# Designing a minibinder against an Anaerococcus cytoplasmic protein

The target is a cytoplasmic protein from Anaerococcus, or possibly one domain of it.

Target sequence: MDLIEIHRNSFANKKILKQAKKCGCFYCCRIFCTEEITMRIEDEPDSTALYPYCFVDSVIAESKSFILSKELLEKMHEIYF

Starting binder: QELIKRARKKFVKVIEIAGNNPKAMERLLKAYKYFRYFIIAGNEEILEEFLSKKIESVEDAEKAIEEIIEKYEKLQQ

Computed backbone of the complex, before any changes:
């Protein structure tokens, strides 16, 4: 799975996040439990998660298609921020 | 696109400055939704206007929040 596809999973990700136990914020470069998500922004077709500590819309769910790691999050931070 | 990256980074600064005020939270989330609309639409005029703002104080951040809301709501008239 390439970085562009992974980045798309930071939008409208309520369904994807419900199916994952872990996720990451690529603004803060932190891995955390999906159950910590408390705030979402209305989006289409569903809502977009905010990282509970920085409130940035940069949350990606873990997936079998890639390795969720701090190194990945740091790479995504450099590209998108 | 660099304009979008710069605008997103500045909005994160607005969140960091204003996000500690629970009274402002409802307005911040509303502005965030509308800001995302401008990002998705690629509205360069509004994004460049936002980028021209000095955001250093709570007052600066709150003014920026209200301007984003005002710009969106005027487009809906």
């Amino acid at each position: 799975m390439d970085l562009i596809e992974i980045h798309r999973n930071s939008f409208a990700n309520k369904k994807i996040l419900k199916q994952a136990k872990k996720c990451g914020c690529f603004y803060c470069c932190r891995i955390f439990c999906t159950e910590e998500i408390t705030m979402r922004i209305e989006d289409e077709p569903d809502s977009t998660a905010l990282y509970p500590y920085c409130f940035v819309d940069s949350v990606i769910a873990e997936s079998k298609s890639f390795i969720l790691s701090k190194e990945l999050l740091e790479k995504m931070h450099e590209i998108y921020f | 696109q660099e304009l979008i990256k710069r605008a997103r980074k500045k909005f994160v600064k607005v969140i960091e400055i204003a996000g500690n005020n629970p009274k402002a939270m409802e307005r911040l989330l509303k502005a965030y939704k509308y800001f995302r609309y401008f990002i998705i639409a690629g509205n360069e005029e509004i994004l460049e206007e936002f980028l021209s703002k000095k955001i250093e104080s709570v007052e600066d951040a709150e003014k920026a929040i209200e301007e984003i809301i005002e710009k969106y709501e005027k487009l809906q008239q």

All structures and binding outcomes described here are computed predictions, not measurements.

## Round 1: G19S

Does G19S undermine what the starting design does well? No, it improves predicted binding, and the variant becomes the running best. Gly19, in the binder's first helix, has no consistent contact with the target, whereas serine rests against target Phe55. The small added side chain probably extends the contact surface.

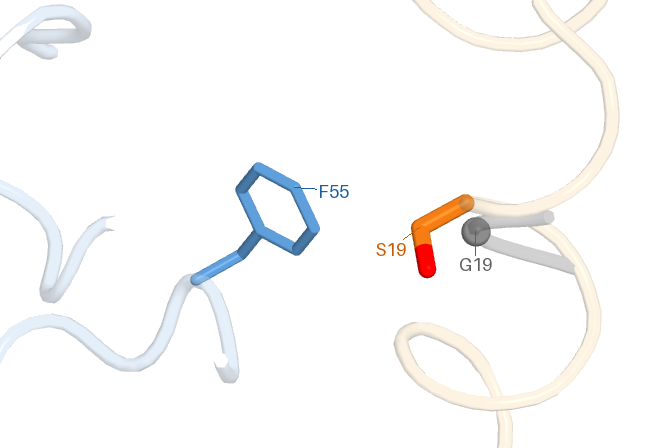
G19S beside target Phe55, with the old side chain in gray, the new one in orange and target residues in blue. In every panel, a dashed line is a polar contact in that particular model; the text follows the consensus of the predictions, so the two can differ.

## Round 2: K5L, K33Y and R36T

If I introduce K5L, K33Y and R36T, does binding go down? Yes, predicted binding drops sharply, and the set is discarded. In the running best, binder Lys5 engages the target's C-terminal end. On the second helix, Lys33 forms a salt bridge with target Glu42, and Arg36 with target Asp43 and Asp57. The variant cannot be placed reliably on the target. Lost charge pairing may contribute, but no single substitution can be blamed.

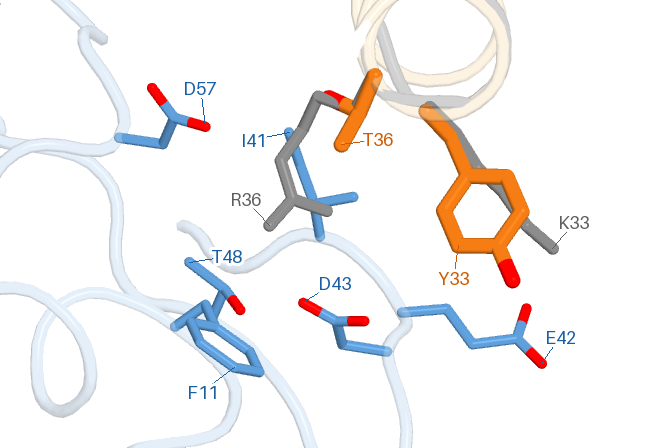
R36T and K33Y, laid onto the earlier pose, with target Phe11, Ile41, Glu42, Asp43, Thr48 and Asp57.

## Round 3: Y32R

How is binding affected by Y32R? Very negatively, in the prediction, so tyrosine stays. Binder Tyr32, on the second helix, lies against target Ile41 and Leu50 and hydrogen-bonds to the Phe55 backbone and to Asp57. Arginine keeps much of this, exchanging the Asp57 hydrogen bonds for a salt bridge, while binder Lys33 loses touch with Ile41. A charge may be costly in this partly hydrophobic spot.

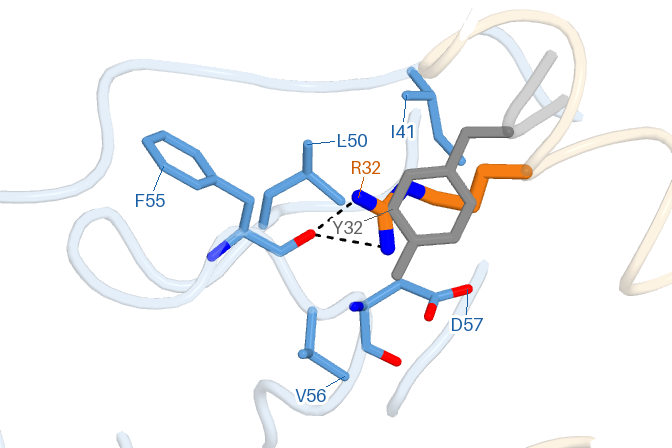
Y32R among target Ile41, Leu50, Phe55, Val56 and Asp57.

## Round 4: Y32Q

Does Y32Q undermine the running best? No, it builds on it, with better predicted binding, and is carried forward. Glutamine keeps the hydrogen bond to the target's Phe55 backbone and still touches Asp57, though it gives up tyrosine's other contacts. Binder Arg8 gains contact with target Tyr80 as Lys5 loses it, and binder Ile15 reaches target Val56. A smaller, neutral hydrogen bonder may let the first helix settle better.

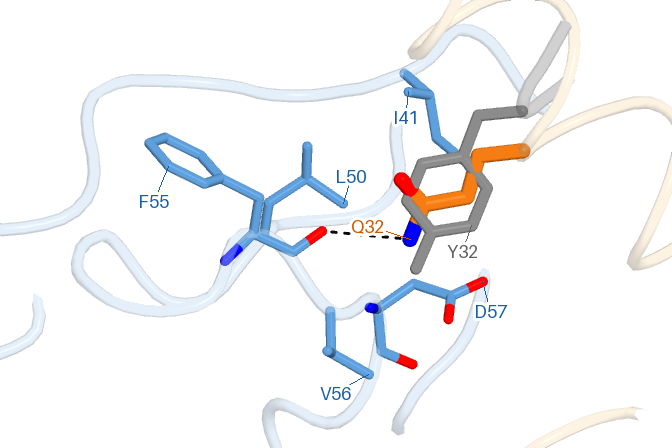
Y32Q among target Ile41, Leu50, Phe55, Val56 and Asp57.

## Round 5: K5L

So if I introduce K5L alone, does binding go down? Yes, it falls steeply in the prediction, and Lys5 stays. This first-helix lysine hydrogen-bonds to the backbone of target Glu78 and lies along Ile79 and Phe81. Leucine's side chain cannot donate that bond, which may be why no dependable binding arrangement emerges.

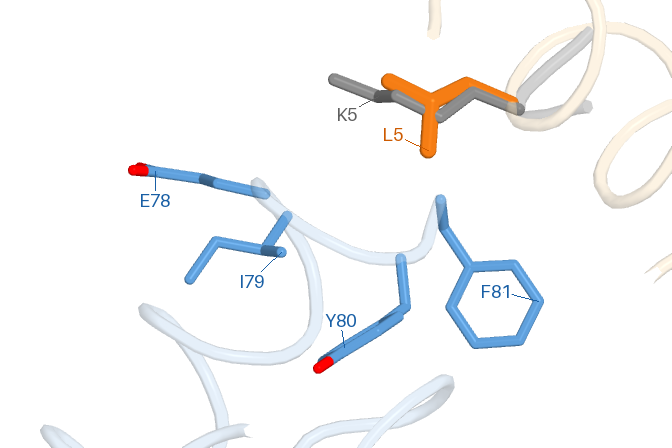
K5L near target Glu78, Ile79, Tyr80 and Phe81.

## Round 6: K5E, K9L and E16D

How is binding affected by K5E, K9L and E16D? It is predicted to suffer badly, and none is kept. Binder Lys5 and Lys9 hydrogen-bond to the backbones of target Glu78 and Phe81, respectively, while binder Glu16 only grazes target Tyr27. The variant's placement is uncertain. A less positive first helix plausibly suits the target's C-terminus poorly, though the substitutions' effects cannot be separated here.

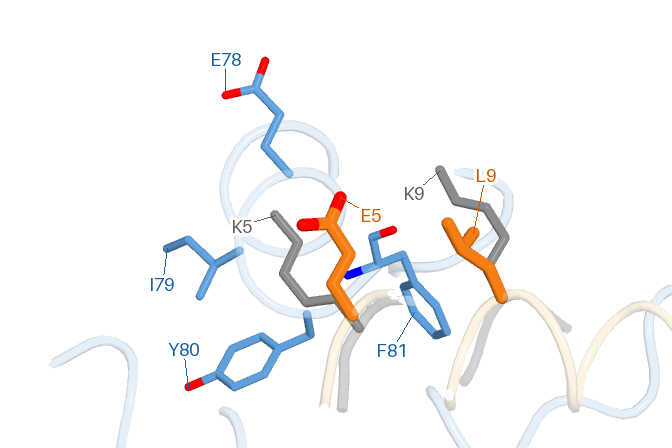
K5E and K9L near target Glu78, Ile79, Tyr80 and Phe81.

## Round 7: V12I

Does V12I undermine what the running best does well? Yes, predicted binding is far weaker, so valine remains. Val12, on the first helix, nestles against target Tyr27 and Val56, and isoleucine also reaches Phe81. Its neighbors rearrange: binder Arg8 trades target Tyr80 for Asp57, Lys5 picks up Tyr80, and Ile15 loses Val56. The extra methyl group may disturb a snug fit, although the contacts hardly explain so large a loss.

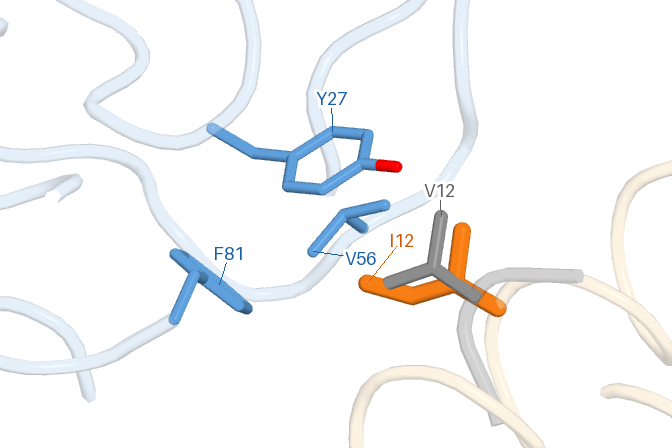
V12I against target Tyr27, Val56 and Phe81.

## Round 8: R36V

If I introduce R36V, does binding go down? Yes, modelled binding drops a long way, and the substitution is rejected. Binder Arg36 leans on target Phe11 and forms salt bridges with Asp43 and Asp57. Short, uncharged valine cannot pair with these acids, a likely reason why the variant finds no convincing position on the target.

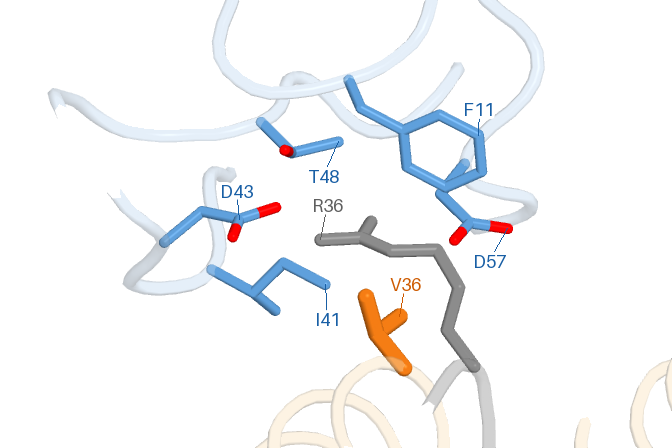
R36V with target Phe11, Ile41, Asp43, Thr48 and Asp57.

## Round 9: R36K

How is binding affected by R36K? The predicted effect is strongly negative, so Arg36 stays. Lysine preserves the contact with target Phe11 and the salt bridge to Asp57, but loses Asp43. Positive charge alone seems insufficient: arginine's broad guanidinium group can probably span the aspartates in a way that lysine's amine cannot.

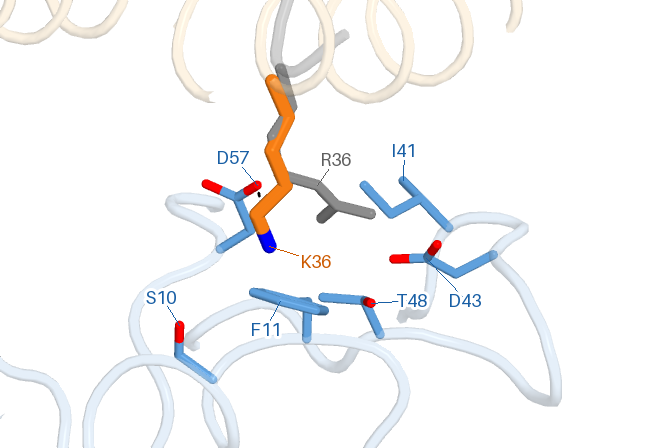
R36K with target Ser10, Phe11, Ile41, Asp43, Thr48 and Asp57.

## Round 10: K5M

Does K5M undermine the running best? Yes, severely in the prediction, and it is dropped. Methionine is long and flexible like lysine, but lacks the amine that bonds to the backbone of target Glu78, and no trustworthy complex results. Together with K5L, this suggests that binder position 5 depends on lysine's charged tip.

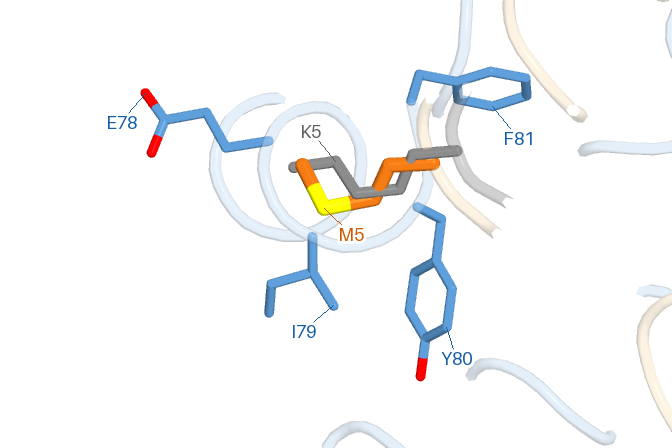
K5M near target Glu78, Ile79, Tyr80 and Phe81.

## Round 11: L29K

So if I introduce L29K, does binding go down? No, predicted binding rises greatly, and Lys29 joins the running best. Leu29, on the second helix, touches target Met39 and Ile41. Lysine keeps the Ile41 contact and adds a hydrogen bond to the Arg40 backbone, while binder Lys33 gains one to the backbone of target Glu42. Lysine appears to suit this loop by offering a hydrocarbon stem for packing and an amine for a backbone carbonyl.

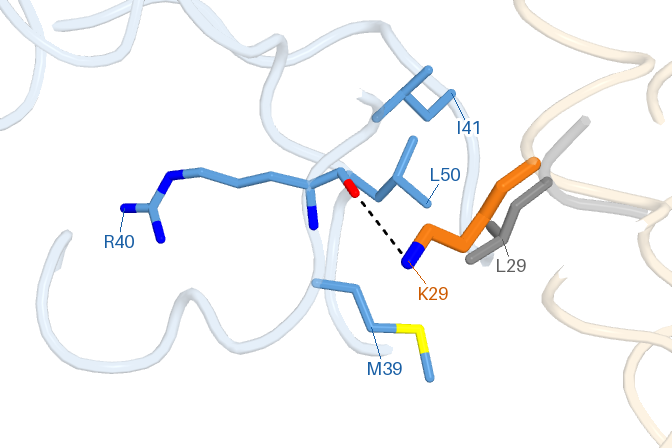
L29K beside target Met39, Arg40, Ile41 and Leu50.

## Round 12: E66N

How is binding affected by E66N? It isn't, really, according to the prediction, and the running best is unchanged. Position 66 lies on the binder's fourth helix, where neither glutamate nor asparagine makes lasting contact with the target.

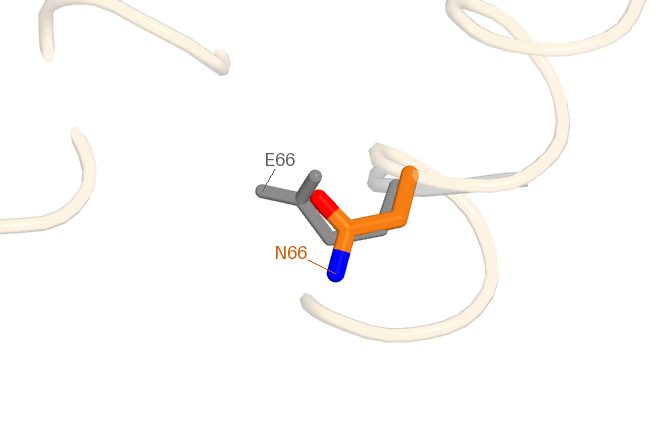
E66N, with no target residue near enough to be drawn.

## Round 13: I4A, I40E and E48K

Do I4A, I40E and E48K undermine the running best? No, the variant keeps pace in predicted binding, but is not adopted. The original residues, on the first, second and third helices respectively, have no steady target partners. Afterward, binder Glu40 just brushes target Phe11 and binder Lys5 adds contact with target Tyr80, with no evident net benefit.

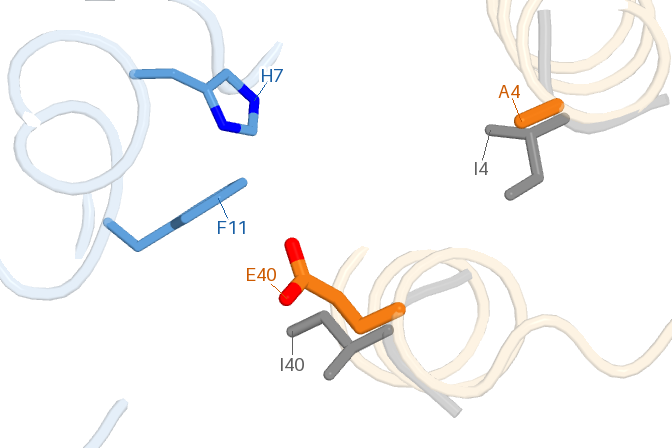
I40E and I4A with target His7 and Phe11.

## Round 14: F35N

If I introduce F35N, does binding go down? Yes, computed binding falls sharply, so Phe35 stays. This second-helix residue makes no stable target contact. Asparagine merely skims target Asp57, and binder Lys29 loses its hydrogen bond to target Arg40. The aromatic ring may support the binder's own fold, holding the interface residues in position.

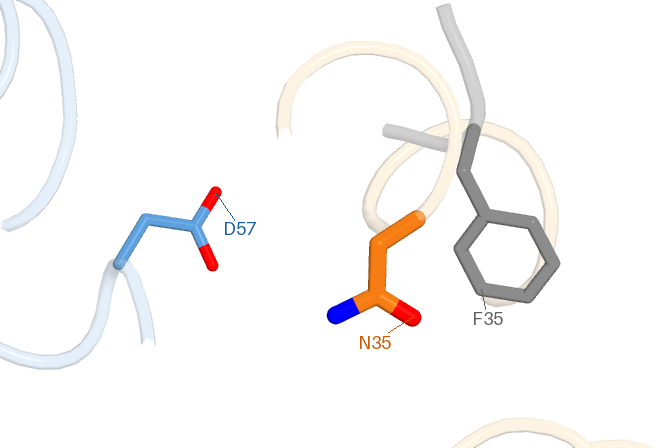
F35N near target Asp57.

## Round 15: Q32A

How is binding affected by Q32A? It is predicted to be much weaker, and glutamine is retained. In the running best, Gln32 touches target Ile41 and hydrogen-bonds to the backbones of Phe55 and Asp57. Alanine only rests against Phe55, and the binder shifts. New contacts form, but binder Lys5, Arg8 and Lys9 lose their hydrogen bonds to the target's C-terminal backbone. Gln32 therefore seems to help orient the whole binder.

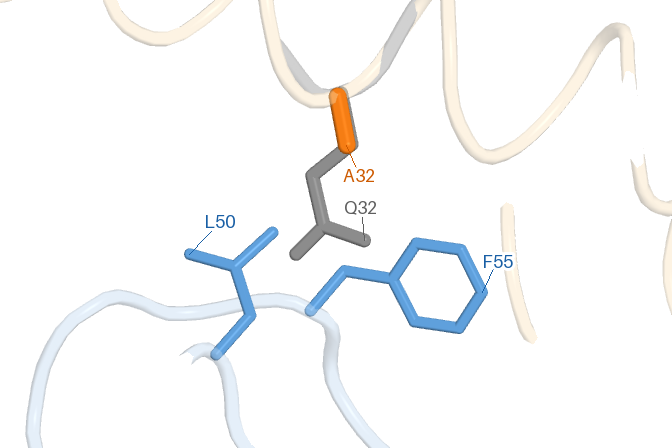
Q32A with target Leu50 and Phe55, the old binder laid onto the new pose.

## Round 16: F38L, A41G and S52K

Do F38L, A41G and S52K undermine the running best? No, they improve its predicted binding and are carried forward together. Binder positions 38 and 41 lie on the second helix and 52 on the third, and none consistently touches the target before or after. The contacts do not explain the gain, nor can any one substitution take the credit.

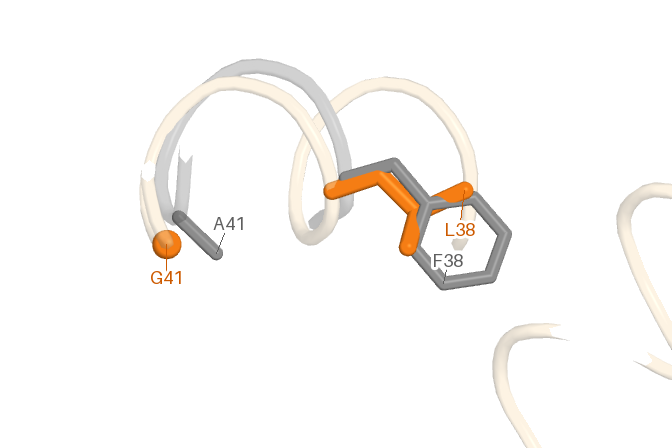
F38L and A41G, with no target residue near enough to be drawn.

## Round 17: E16D

So if I introduce E16D alone, does binding go down? No, it holds steady in the prediction, and the running best keeps Glu16. The shorter aspartate loses only a glancing contact with target Tyr27. This points toward the lysine substitutions as the trouble in round 6, although the binder has changed since then.

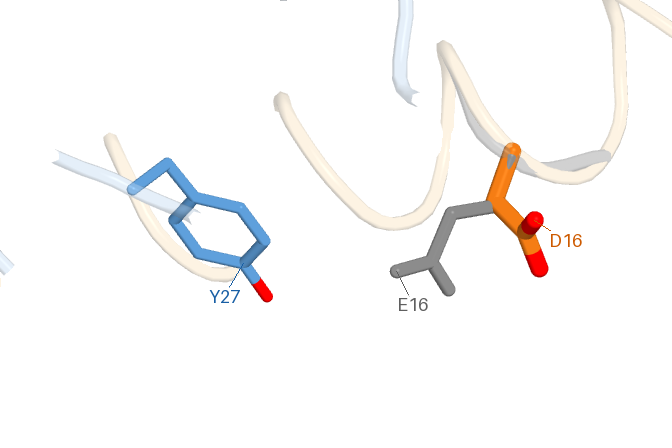
E16D near target Tyr27.

## Round 18: E16R

How is binding affected by E16R? Hardly at all, as modelled, so Glu16 again stays. Arginine gives up the faint contact with target Tyr27 and finds no regular partner. Charge seems to matter little at this peripheral first-helix position.

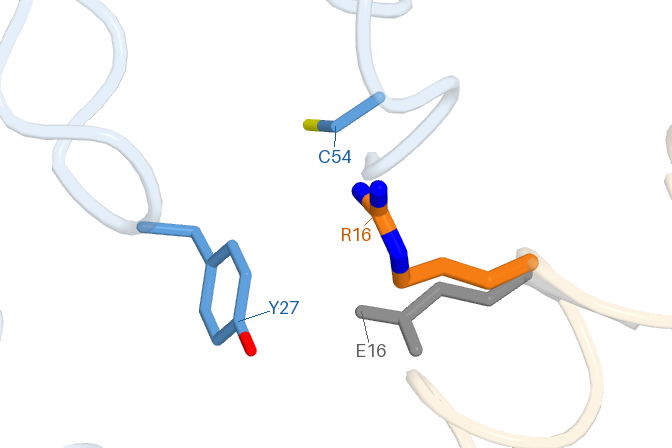
E16R near target Tyr27 and Cys54.

## Round 19: Q32R

Does Q32R undermine what the running best does well? Yes, predicted binding is far worse, and Gln32 stays. Arginine keeps the bond to the target's Phe55 backbone and reaches Leu50, but loses Val56 and swaps the Asp57 backbone bond for a salt bridge. Binder Met25, Lys29 and Lys33 lose contacts with target Met39, Arg40 and Ile41, respectively. As in round 3, a long, charged side chain here appears to unsettle its neighbors.

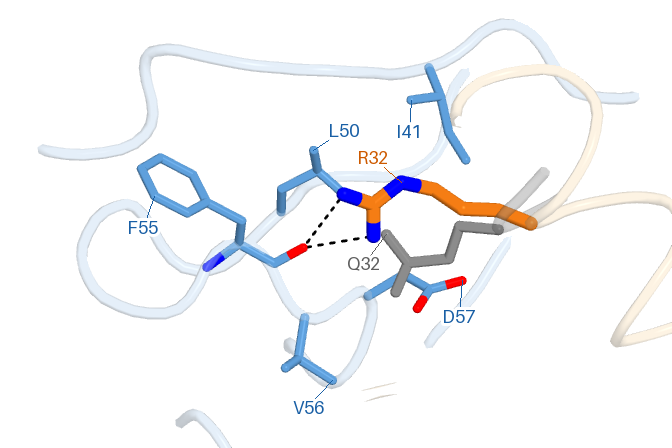
Q32R among target Ile41, Leu50, Phe55, Val56 and Asp57.

## The final design

The overall best comes from round 16 and carries G19S, L29K, Y32Q, F38L, A41G and S52K. Its predicted binding is far better than the starting design's, and its interface is modelled with confidence.

Final sequence: QELIKRARKKFVKVIEIASNNPKAMERLKKAQKYFRYLIIGGNEEILEEFLKKKIESVEDAEKAIEEIIEKYEKLQQ

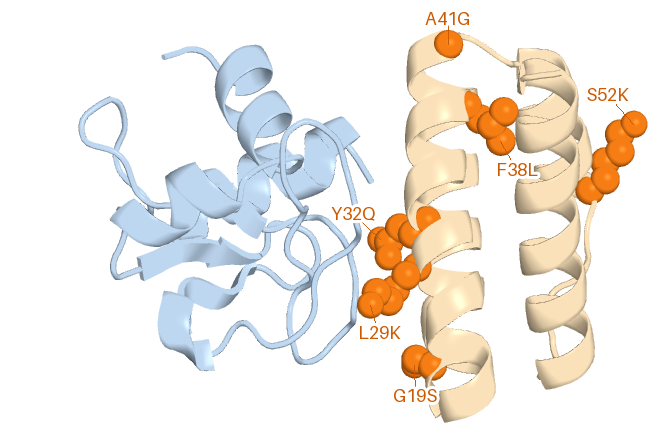
The final complex, with the target in pale blue, the binder in pale orange and side chains that differ from the start as orange spheres.

## What this target wants from a binder

On the binder's first helix, the predictions favor Lys5, Arg8 and Lys9, long basic residues that hydrogen-bond to the target's C-terminal backbone. Beside them, compact Val12, Ile15 and small Ser19 cover the hydrophobic surface of target Tyr27, Phe55 and Val56.

On the second helix, they favor neutral Gln32 for the backbone of target Phe55 and Asp57, Lys29 for the backbone of Arg40, and Arg36 to bridge Asp43 and Asp57. Binder Met25, Lys33 and Tyr37 add contacts along the target loop from Met39 to Asp43, though none is tested alone.

The predictions argue against hydrophobic replacements for Lys5, extra bulk at 12, arginine or alanine at 32, and even lysine at 36. Positions 16 and 66 tolerate the changes tried, but Phe35 is best kept: a residue can matter to predicted binding without steadily touching the target.